# Fitting a nanobody to ClpS

A phenylalanine in a loop of ClpS, the bacterial adapter protein of the ATP-dependent Clp protease, lies at the heart of this binding site. Around its ring are acidic side chains, histidines and a proline.

The target sequence is: MSGNNDRREDGSLLTRKRSKTRRPSRFKVLLHNDDFTSMEFVVAVLQQIFHMEGGRATQVMLQVHNTGIGVAGIYPHSIAETKVTQVLSAARRSEHPLQCSMEPE

The starting nanobody is: QLQLVESGGGLVQAGGSLRLSCTASGSADGMGWFRQGPGKEREFVAVIRVRSGSTYYVDSVKGRFTISRDNAKNTLYLQMNSLKSEDTAVYYCAAAVRSGSIVEKYWGKGTRVTVSS

The two are predicted to dock like this:
């Protein structure tokens, strides 16, 4: 199944250049490939912590595996921090070196 | 079969330093150090992605340990500084080889590190 496309809200680079809009700061939550964390664990993290459906979770996991980094979600600052903490805690408990970070959108 | 040979373990006083080495017989996509303390499960210590050089550490060693690799020698290192008694463990070199969607892991025999007070 080719459900690789979560709808990026933008979806179009043809949107004209425009002045800066005022929006709350949002942060990407990123998973980083380390080549030791199992694909099953990454999918489980995406489903359980980020509430992704299985097909989308698999696509994001493959992006992490193949490109080194994948976006697990985009959230306001406090929620992004919570997601990062949840991922790192789950990884430590399961003895996986999975790394998770956040950065401005 | 990928073979991994560790060296550099030993007895060291708390606050001291030690450098572990691991020579691999072939190519891997990721390499790392894992450790198993007395009565504990094996845990990762530090990993490095071979192509990008990206590194990741368990929180308890950040700022004290540095993983590095000499590509020409196919050798992985772990520089361990400011050692604590909690760092006492058998340290295992590990390699990960991607095979499609599967990650195959290979392990060395381990080298013992004992940190005395």
């Amino acid at each position: 199944m080719s459900g690789n496309n979560d709808r990026r809200e933008d979806g179009s680079l043809l949107t004209r250049k425009r002045s800066k809009t005022r929006r709350p700061s949002r942060f990407k939550v990123l998973l980083h490939n380390d080549d030791f964390t199992s694909m099953e664990f990454v999918v489980a993290v995406l489903q359980q912590i980020f509430h992704m459906e299985g097909g989308r979770a698999t696509q994001v996991m493959l992006q992490v595996h193949n490109t080194g980094i994948g976006v697990a979600g985009i959230y306001p600052h406090s929620i992004a921090e919570t997601k990062v903490t949840q991922v790192l805690s789950a990884a430590r408990r399961s003895e996986h070196p999975l790394q998770c970070s956040m950065e401005p959108e | 079969q990928l073979q991994l040979v560790e060296s550099g373990g030993g007895l060291v006083q708390a606050g001291g330093s030690l450098r572990l080495s691991c020579t691999a017989s072939g190519s891997a996509d990721g390499m790392g150090w894992f450790r198993q303390g007395p009565g504990k499960e094996r845990e990762f210590v530090a990993v490095i992605r071979v192509r990008s050089g990206s590194t990741y550490y368990v929180d308890s060693v950040k700022g004290r340990f540095t993983i590095s690799r000499d590509n020409a020698k196919n050798t992985l290192y772990l520089q361990m500084n400011s050692l604590k008694s909690e760092d006492t463990a058998v340290y295992y070199c590990a390699a990960a080889v991607r095979s499609g969607s599967i990650v195959e892991k290979y392990w060395g025999k381990g080298t013992r590190v004992t940190v005395s007070s």

Every structure and effect described here is predicted, and nothing comes from measurement. Numbering runs sequentially along each chain rather than by an antibody scheme. Each candidate is a mutation of the best design so far, the incumbent, and is compared with it.

## Lys105→Leu

The binder's Lys105 rests against the target's Phe36 and hydrogen-bonds to its backbone. What happens with leucine, which has no amino group on its side chain?

Predicted binding is essentially unchanged, and the starting design stays. Leucine loses the hydrogen bond but still touches Phe36, suggesting that lysine's bond adds little on balance.

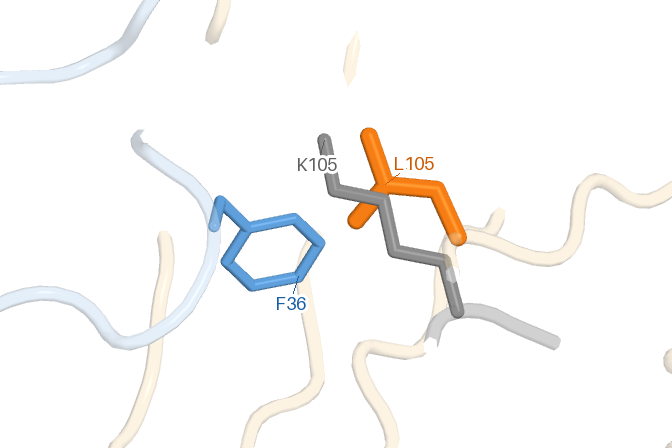
Lys105→Leu beside the target's Phe36, with the old side chain gray, the new one orange and the target blue. In every panel, a dashed line is a polar contact in that particular model; only those that persist from model to model count as bonds in the text.

## Tyr56→Leu

The binder's Tyr56 lies across the target's His32, Asp34 and Gln99. How does a smaller hydrophobic side chain compare?

It makes no clear difference to predicted binding and is not kept. Leucine reaches only Gln99, and the binder's Arg49 leaves the target's Asn33, so some contact here appears dispensable.

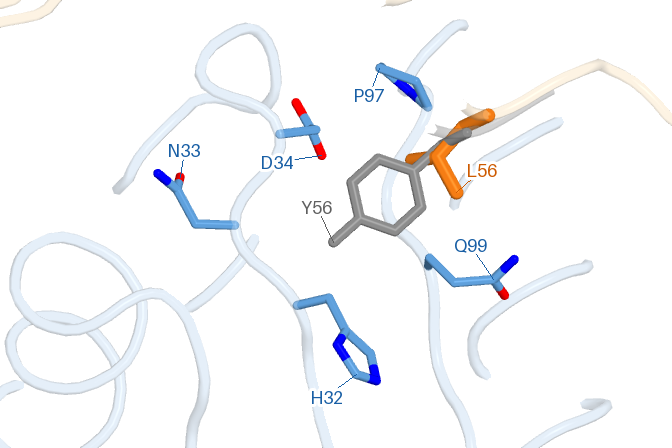
Tyr56→Leu with the target's His32, Asp34 and Gln99.

## Ala94→Ile

The methyl group of the binder's Ala94 meets the target's Phe36. What does a larger, branched side chain do here?

The result is a predicted loss. The candidate has no reliable modelled pose, but isoleucine plausibly takes up space the ring needs.

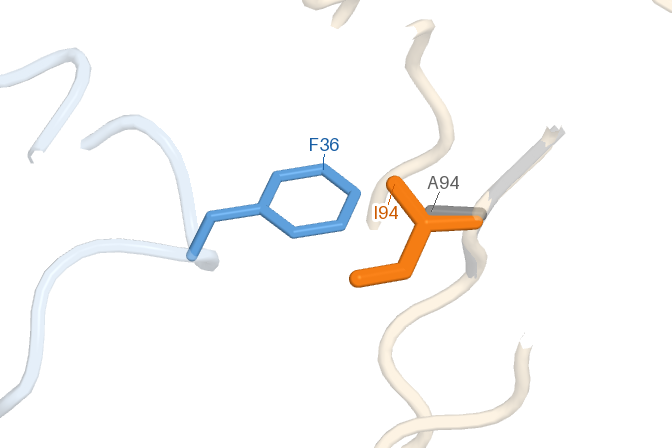
Ala94→Ile laid onto the incumbent's pose, beside the target's Phe36.

## Lys105→Asp

What if the charge is reversed at the binder's Lys105, which touches the target's Phe36 and bonds to its backbone?

Predicted binding is greatly reduced, and the complex cannot be modelled with confidence. Since neutral leucine is tolerated, the likely trouble is a short, negative side chain near backbone oxygens.

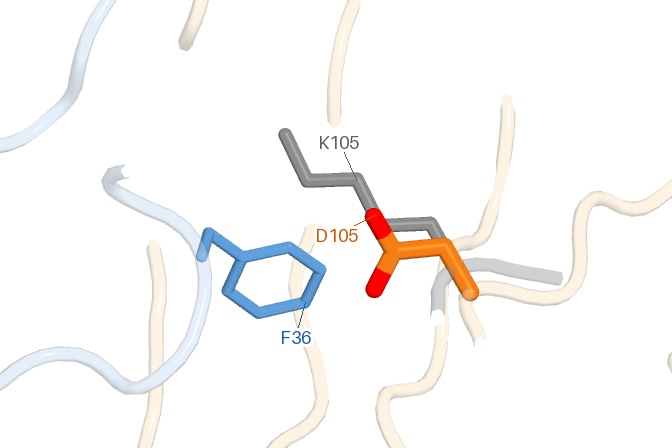
Lys105→Asp overlaid on the incumbent's pose, with the target's Phe36.

## Gly32→Phe

The binder's Gly32 only grazes the target's Phe36. How does an aromatic ring fare in its place?

It brings a large predicted loss, leaving the binding geometry uncertain. Aromatic rings can stack, but there may be no room here, or the backbone may need glycine's flexibility.

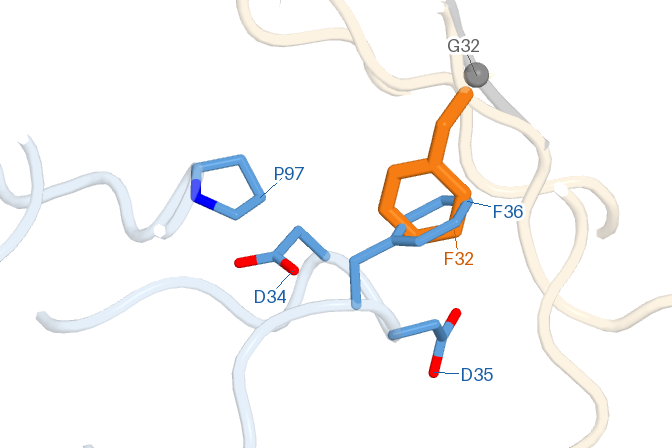
Gly32→Phe laid onto the incumbent's pose, near the target's Asp35, Phe36 and Pro97.

## Ala94→Phe

And if phenylalanine instead replaces the binder's Ala94, in direct contact with the target's Phe36?

Predicted binding is reduced. No dependable pose emerges, although crowding would account for both this result and isoleucine's.

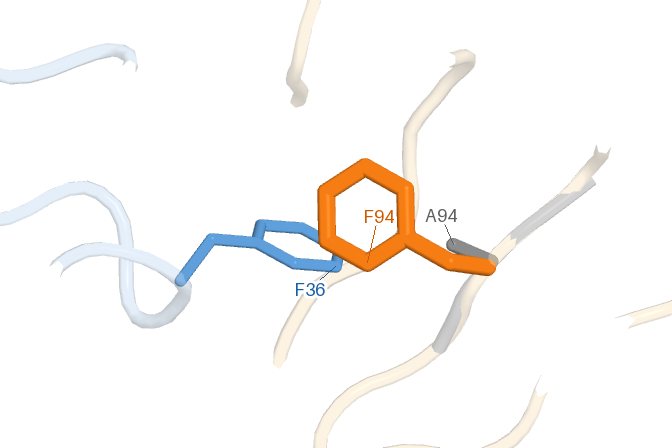
Ala94→Phe overlaid on the incumbent's pose, with the target's Phe36.

## Gly32→Trp

What does tryptophan make of the faint contact between the binder's Gly32 and the target's Phe36?

The predicted loss is large, and the nanobody's placement is unresolved. As with phenylalanine, a bulky ring probably exceeds the space available.

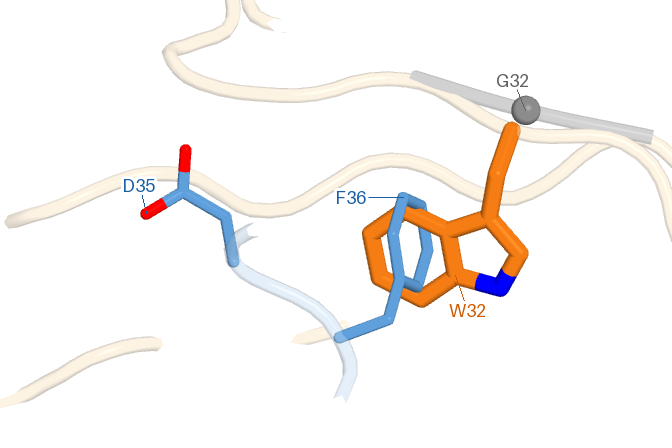
Gly32→Trp laid onto the incumbent's pose, near the target's Asp35 and Phe36.

## Met31→Leu

The binder's Met31 also just brushes the target's Phe36. Does swapping it for the similarly sized leucine matter?

Predicted binding stays about level, so methionine remains. Leucine is just as marginal a contact, but other residues shift. The binder's Arg42 forms a salt bridge with the target's Glu95, and its Tyr56 bonds to the target's backbone at Asn33, while its Lys105 loses the bond to Phe36. These changes may offset one another.

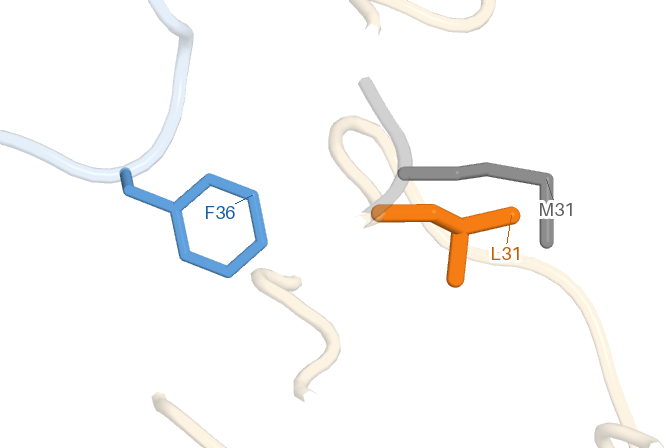
Met31→Leu near the target's Phe36.

## Ala94→Leu

Leucine branches farther from the backbone than isoleucine. How does it serve at the binder's Ala94, against the target's Phe36?

It gives a predicted loss, with no trustworthy pose. Size seems to matter more here than where the side chain branches.

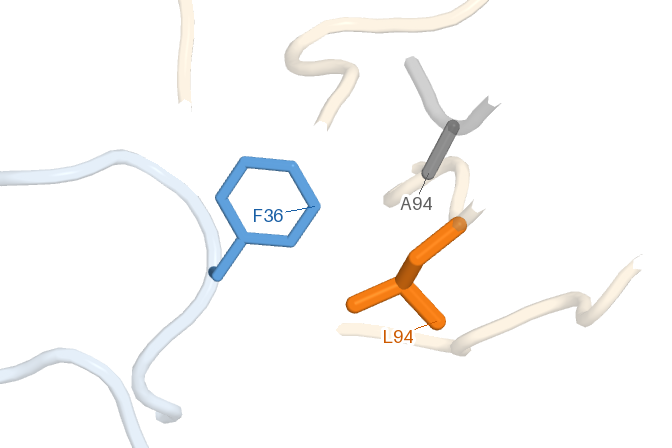
Ala94→Leu beside the target's Phe36.

## Tyr56→Asp

What follows when aspartate replaces the binder's Tyr56, next to the target's His32, Asp34 and Gln99?

Predicted binding is reduced, and the new contacts cannot be assigned. Leucine shows that the ring is not essential, so repulsion from Asp34 or the loss of nonpolar surface is a likelier cause.

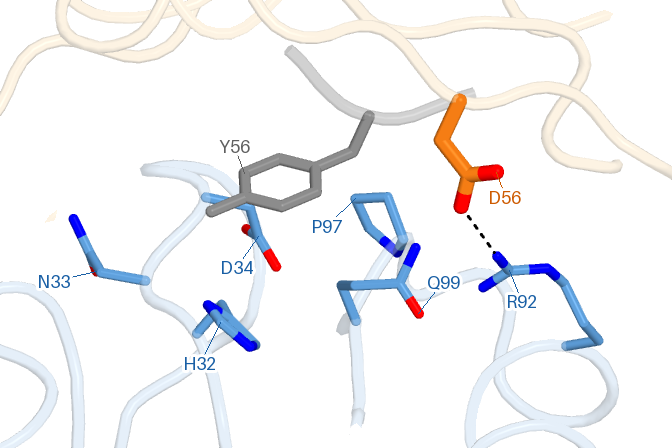
Tyr56→Asp with the target's His32, Asp34 and Gln99.

## Lys105→Arg

Arginine keeps the charge of the binder's Lys105 but spreads it over a flat guanidinium group. What does that mean for a position that touches the target's Phe36 and bonds to its backbone?

The predicted gain is large, and this candidate becomes the incumbent. Arg105 retains lysine's interactions and adds hydrogen bonds to the target's His96 and the backbone of Glu95. Guanidinium donates bonds in several directions, which probably lets it tie the two target loops together.

Nearby, the binder's Arg42 pairs with the target's Glu95, and the binder's Glu41 no longer sits close to that like charge. Met31→Leu produces the same shift without benefit, so Arg105's own bonds are the better explanation.

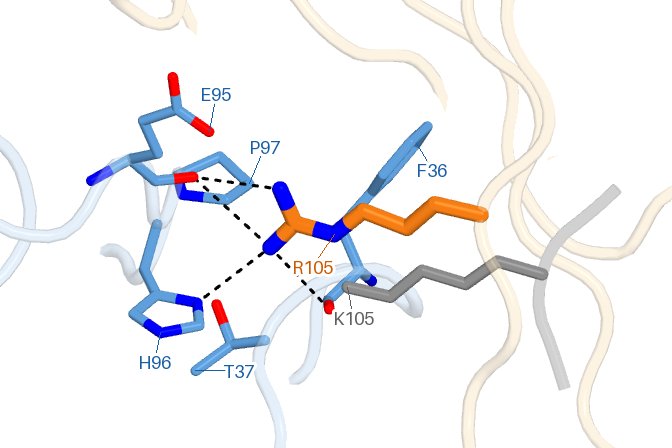
Lys105→Arg with the target's Phe36, Glu95 and His96.

## Arg49→Tyr

The binder's Arg49 runs along the target's Asn33, Asp34 and Asp35, forming a salt bridge with the last. How does tyrosine compare?

Predicted binding falls sharply, and no pose is convincing. This acidic stretch probably favors a positive partner, which tyrosine cannot be.

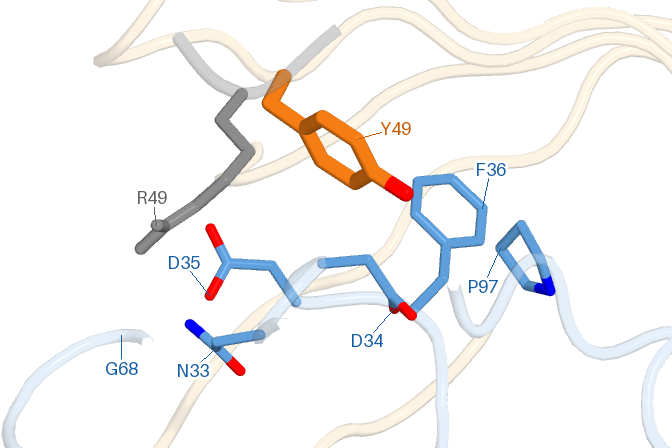
Arg49→Tyr with the target's Asn33, Asp34 and Asp35.

## Arg105→Ile

The binder's Arg105 now links the target's Phe36, Glu95 and His96. What happens with a purely hydrophobic side chain there?

A large predicted loss follows. Isoleucine still touches Phe36, but the hydrogen bonds vanish and the binder's Glu41 again approaches the target's Glu95. Nonpolar contact can apparently match lysine here, but not arginine's network.

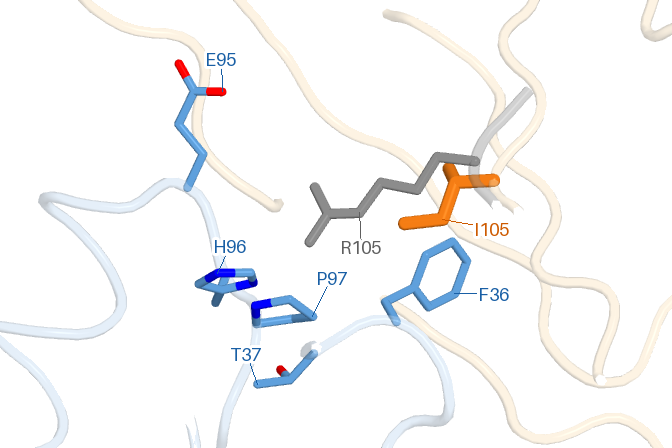
Arg105→Ile with the target's Phe36, Glu95 and His96.

## Ala94→Tyr

How does a ring with a polar tip fare at the binder's Ala94, still set against the target's Phe36?

Predicted binding is greatly reduced, with no reliable structure to inspect. Every larger residue tried here does worse than alanine, consistent with a tight space around the target's ring.

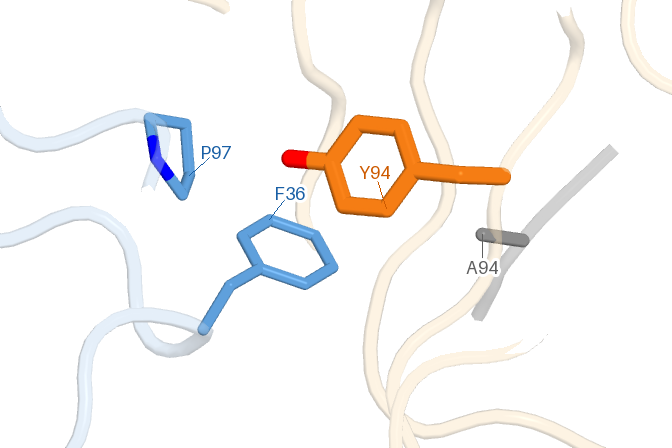
Ala94→Tyr near the target's Phe36 and Pro97.

## Val103→Thr

In the incumbent, the binder's Val103 touches the target's Phe36. What comes of exchanging one of its methyl groups for a hydroxyl?

Predicted binding is improved, and Thr103 is carried forward with Arg105. Threonine keeps the Phe36 contact, while the binder's Arg98 gains a hydrogen bond to the target's Asn33 and a salt bridge with Asp35. The benefit may be indirect, with a similarly shaped but more polar residue helping the binder's loop position Arg98.

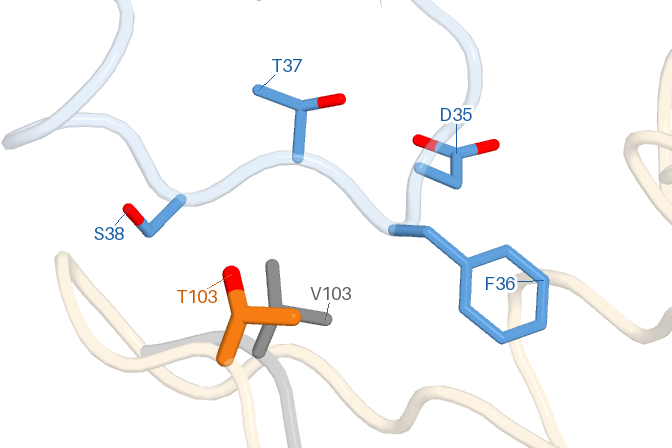
Val103→Thr with the target's Asp35, Phe36 and Thr37.

## Thr103→Ile

Isoleucine shares threonine's branching but is larger and nonpolar. How does it do at the binder's Thr103, beside the target's Phe36?

It causes a large predicted loss. Isoleucine meets the target's Asp35 and His65 instead, and the binder's Arg98 loses a bond to the target's backbone at Thr37. The extra bulk may displace the loop.

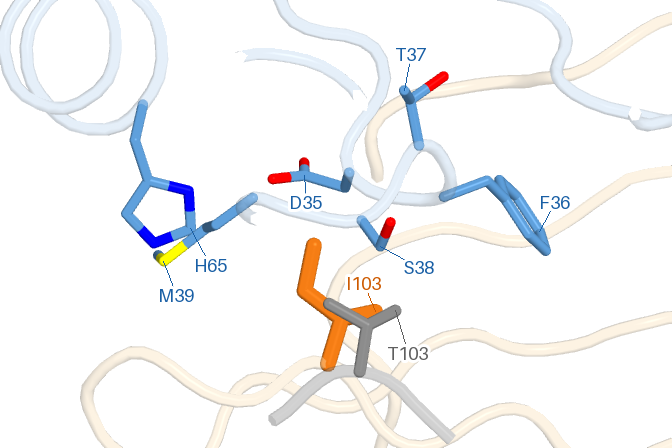
Thr103→Ile with the target's Asp35, Phe36 and His65.

## Thr103→Met

What about flexible, unbranched methionine where the binder's Thr103 meets the target's Phe36?

Predicted binding drops steeply. Methionine lies against the target's Ser38, and the binder's Arg98 loses its bond to Asn33. The binder's Asp29 and Arg42 also lose close contact with the target's Asp35 and Glu95, respectively. This position seems to suit a compact residue.

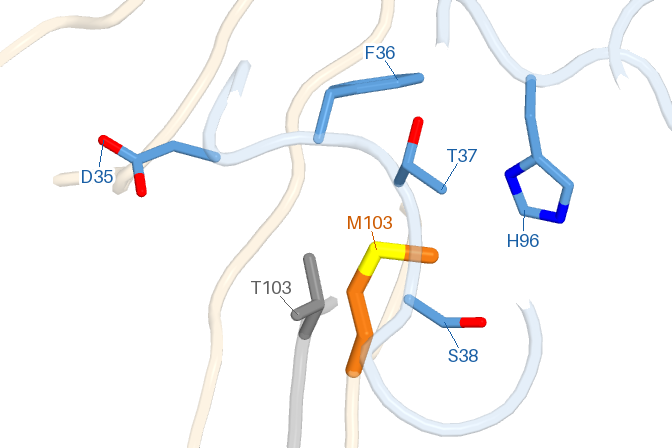
Thr103→Met with the target's Asp35, Phe36 and Ser38.

## Ser54→Arg

The binder's Ser54 has no lasting contact with ClpS. Does arginine there change anything?

It yields a predicted gain and joins the incumbent. Arg54 has no consistent partner either, so contacts do not explain the result. Longer-range attraction to the target's acidic residues is one possibility.

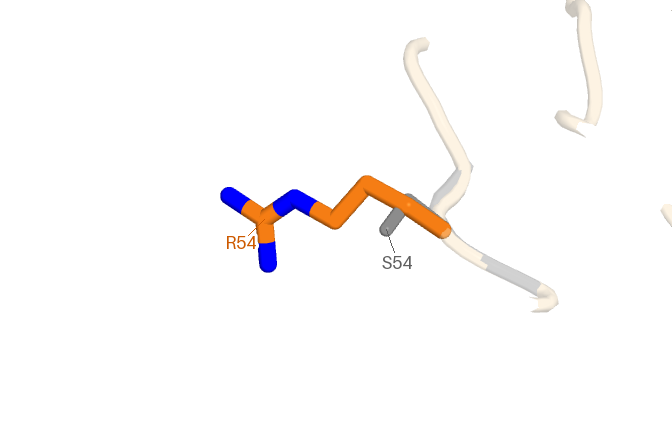
Ser54→Arg, with no target residue near enough to be drawn.

## Val47→Tyr

The binder's Val47 nestles against the target's Phe36 and Pro97. What does tyrosine, with its longer reach and hydroxyl, do here?

Predicted binding is greatly reduced, and valine stays. Tyrosine touches the target's Asp34, Asp35 and Phe36 and bonds to Asp35's side chain and backbone. However, it gives up Pro97, while the binder's Arg49 loses packing against Asp35 and its Tyr56 leaves the target's His32 and Asp34. The new bonds apparently cannot repay the disturbance to neighboring contacts.

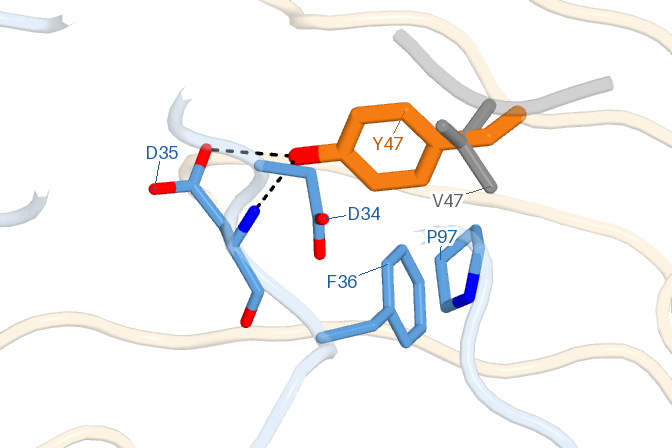
Val47→Tyr with the target's Asp34, Asp35, Phe36 and Pro97.

## Ser54→Arg + Val103→Thr + Lys105→Arg

The best design carries these three mutations. Its predicted binding is greatly improved over the start, and its interface is modelled with confidence.

Its sequence is: QLQLVESGGGLVQAGGSLRLSCTASGSADGMGWFRQGPGKEREFVAVIRVRSGRTYYVDSVKGRFTISRDNAKNTLYLQMNSLKSEDTAVYYCAAAVRSGSITERYWGKGTRVTVSS

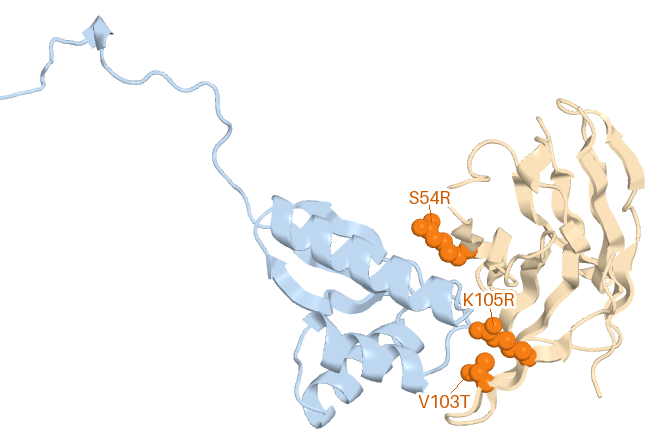
The final complex, with ClpS pale blue, the nanobody pale orange and the mutated side chains as orange spheres.

The predictions favor a binder that surrounds the target's Phe36 without crowding it. The binder's Phe34, Val47, Ala94 and Ala96 supply the nonpolar lining, and compact, polar threonine is the best residue tried at position 103.

Around that core, they favor arginines on the binder. Arg105 bonds to both target loops, Arg49 and Arg98 pair with the target's Asp35, and Arg42 pairs with its Glu95. Arg54 helps for reasons that remain unclear, while binder position 56 accepts tyrosine or leucine.

In the binder, the predictions argue against bulky side chains at 32 and 94, tyrosine at 47 or 49, and larger hydrophobic residues at 103. They also disfavor aspartate at 56 or 105, and trading Arg105's hydrogen bonds for nonpolar contact alone.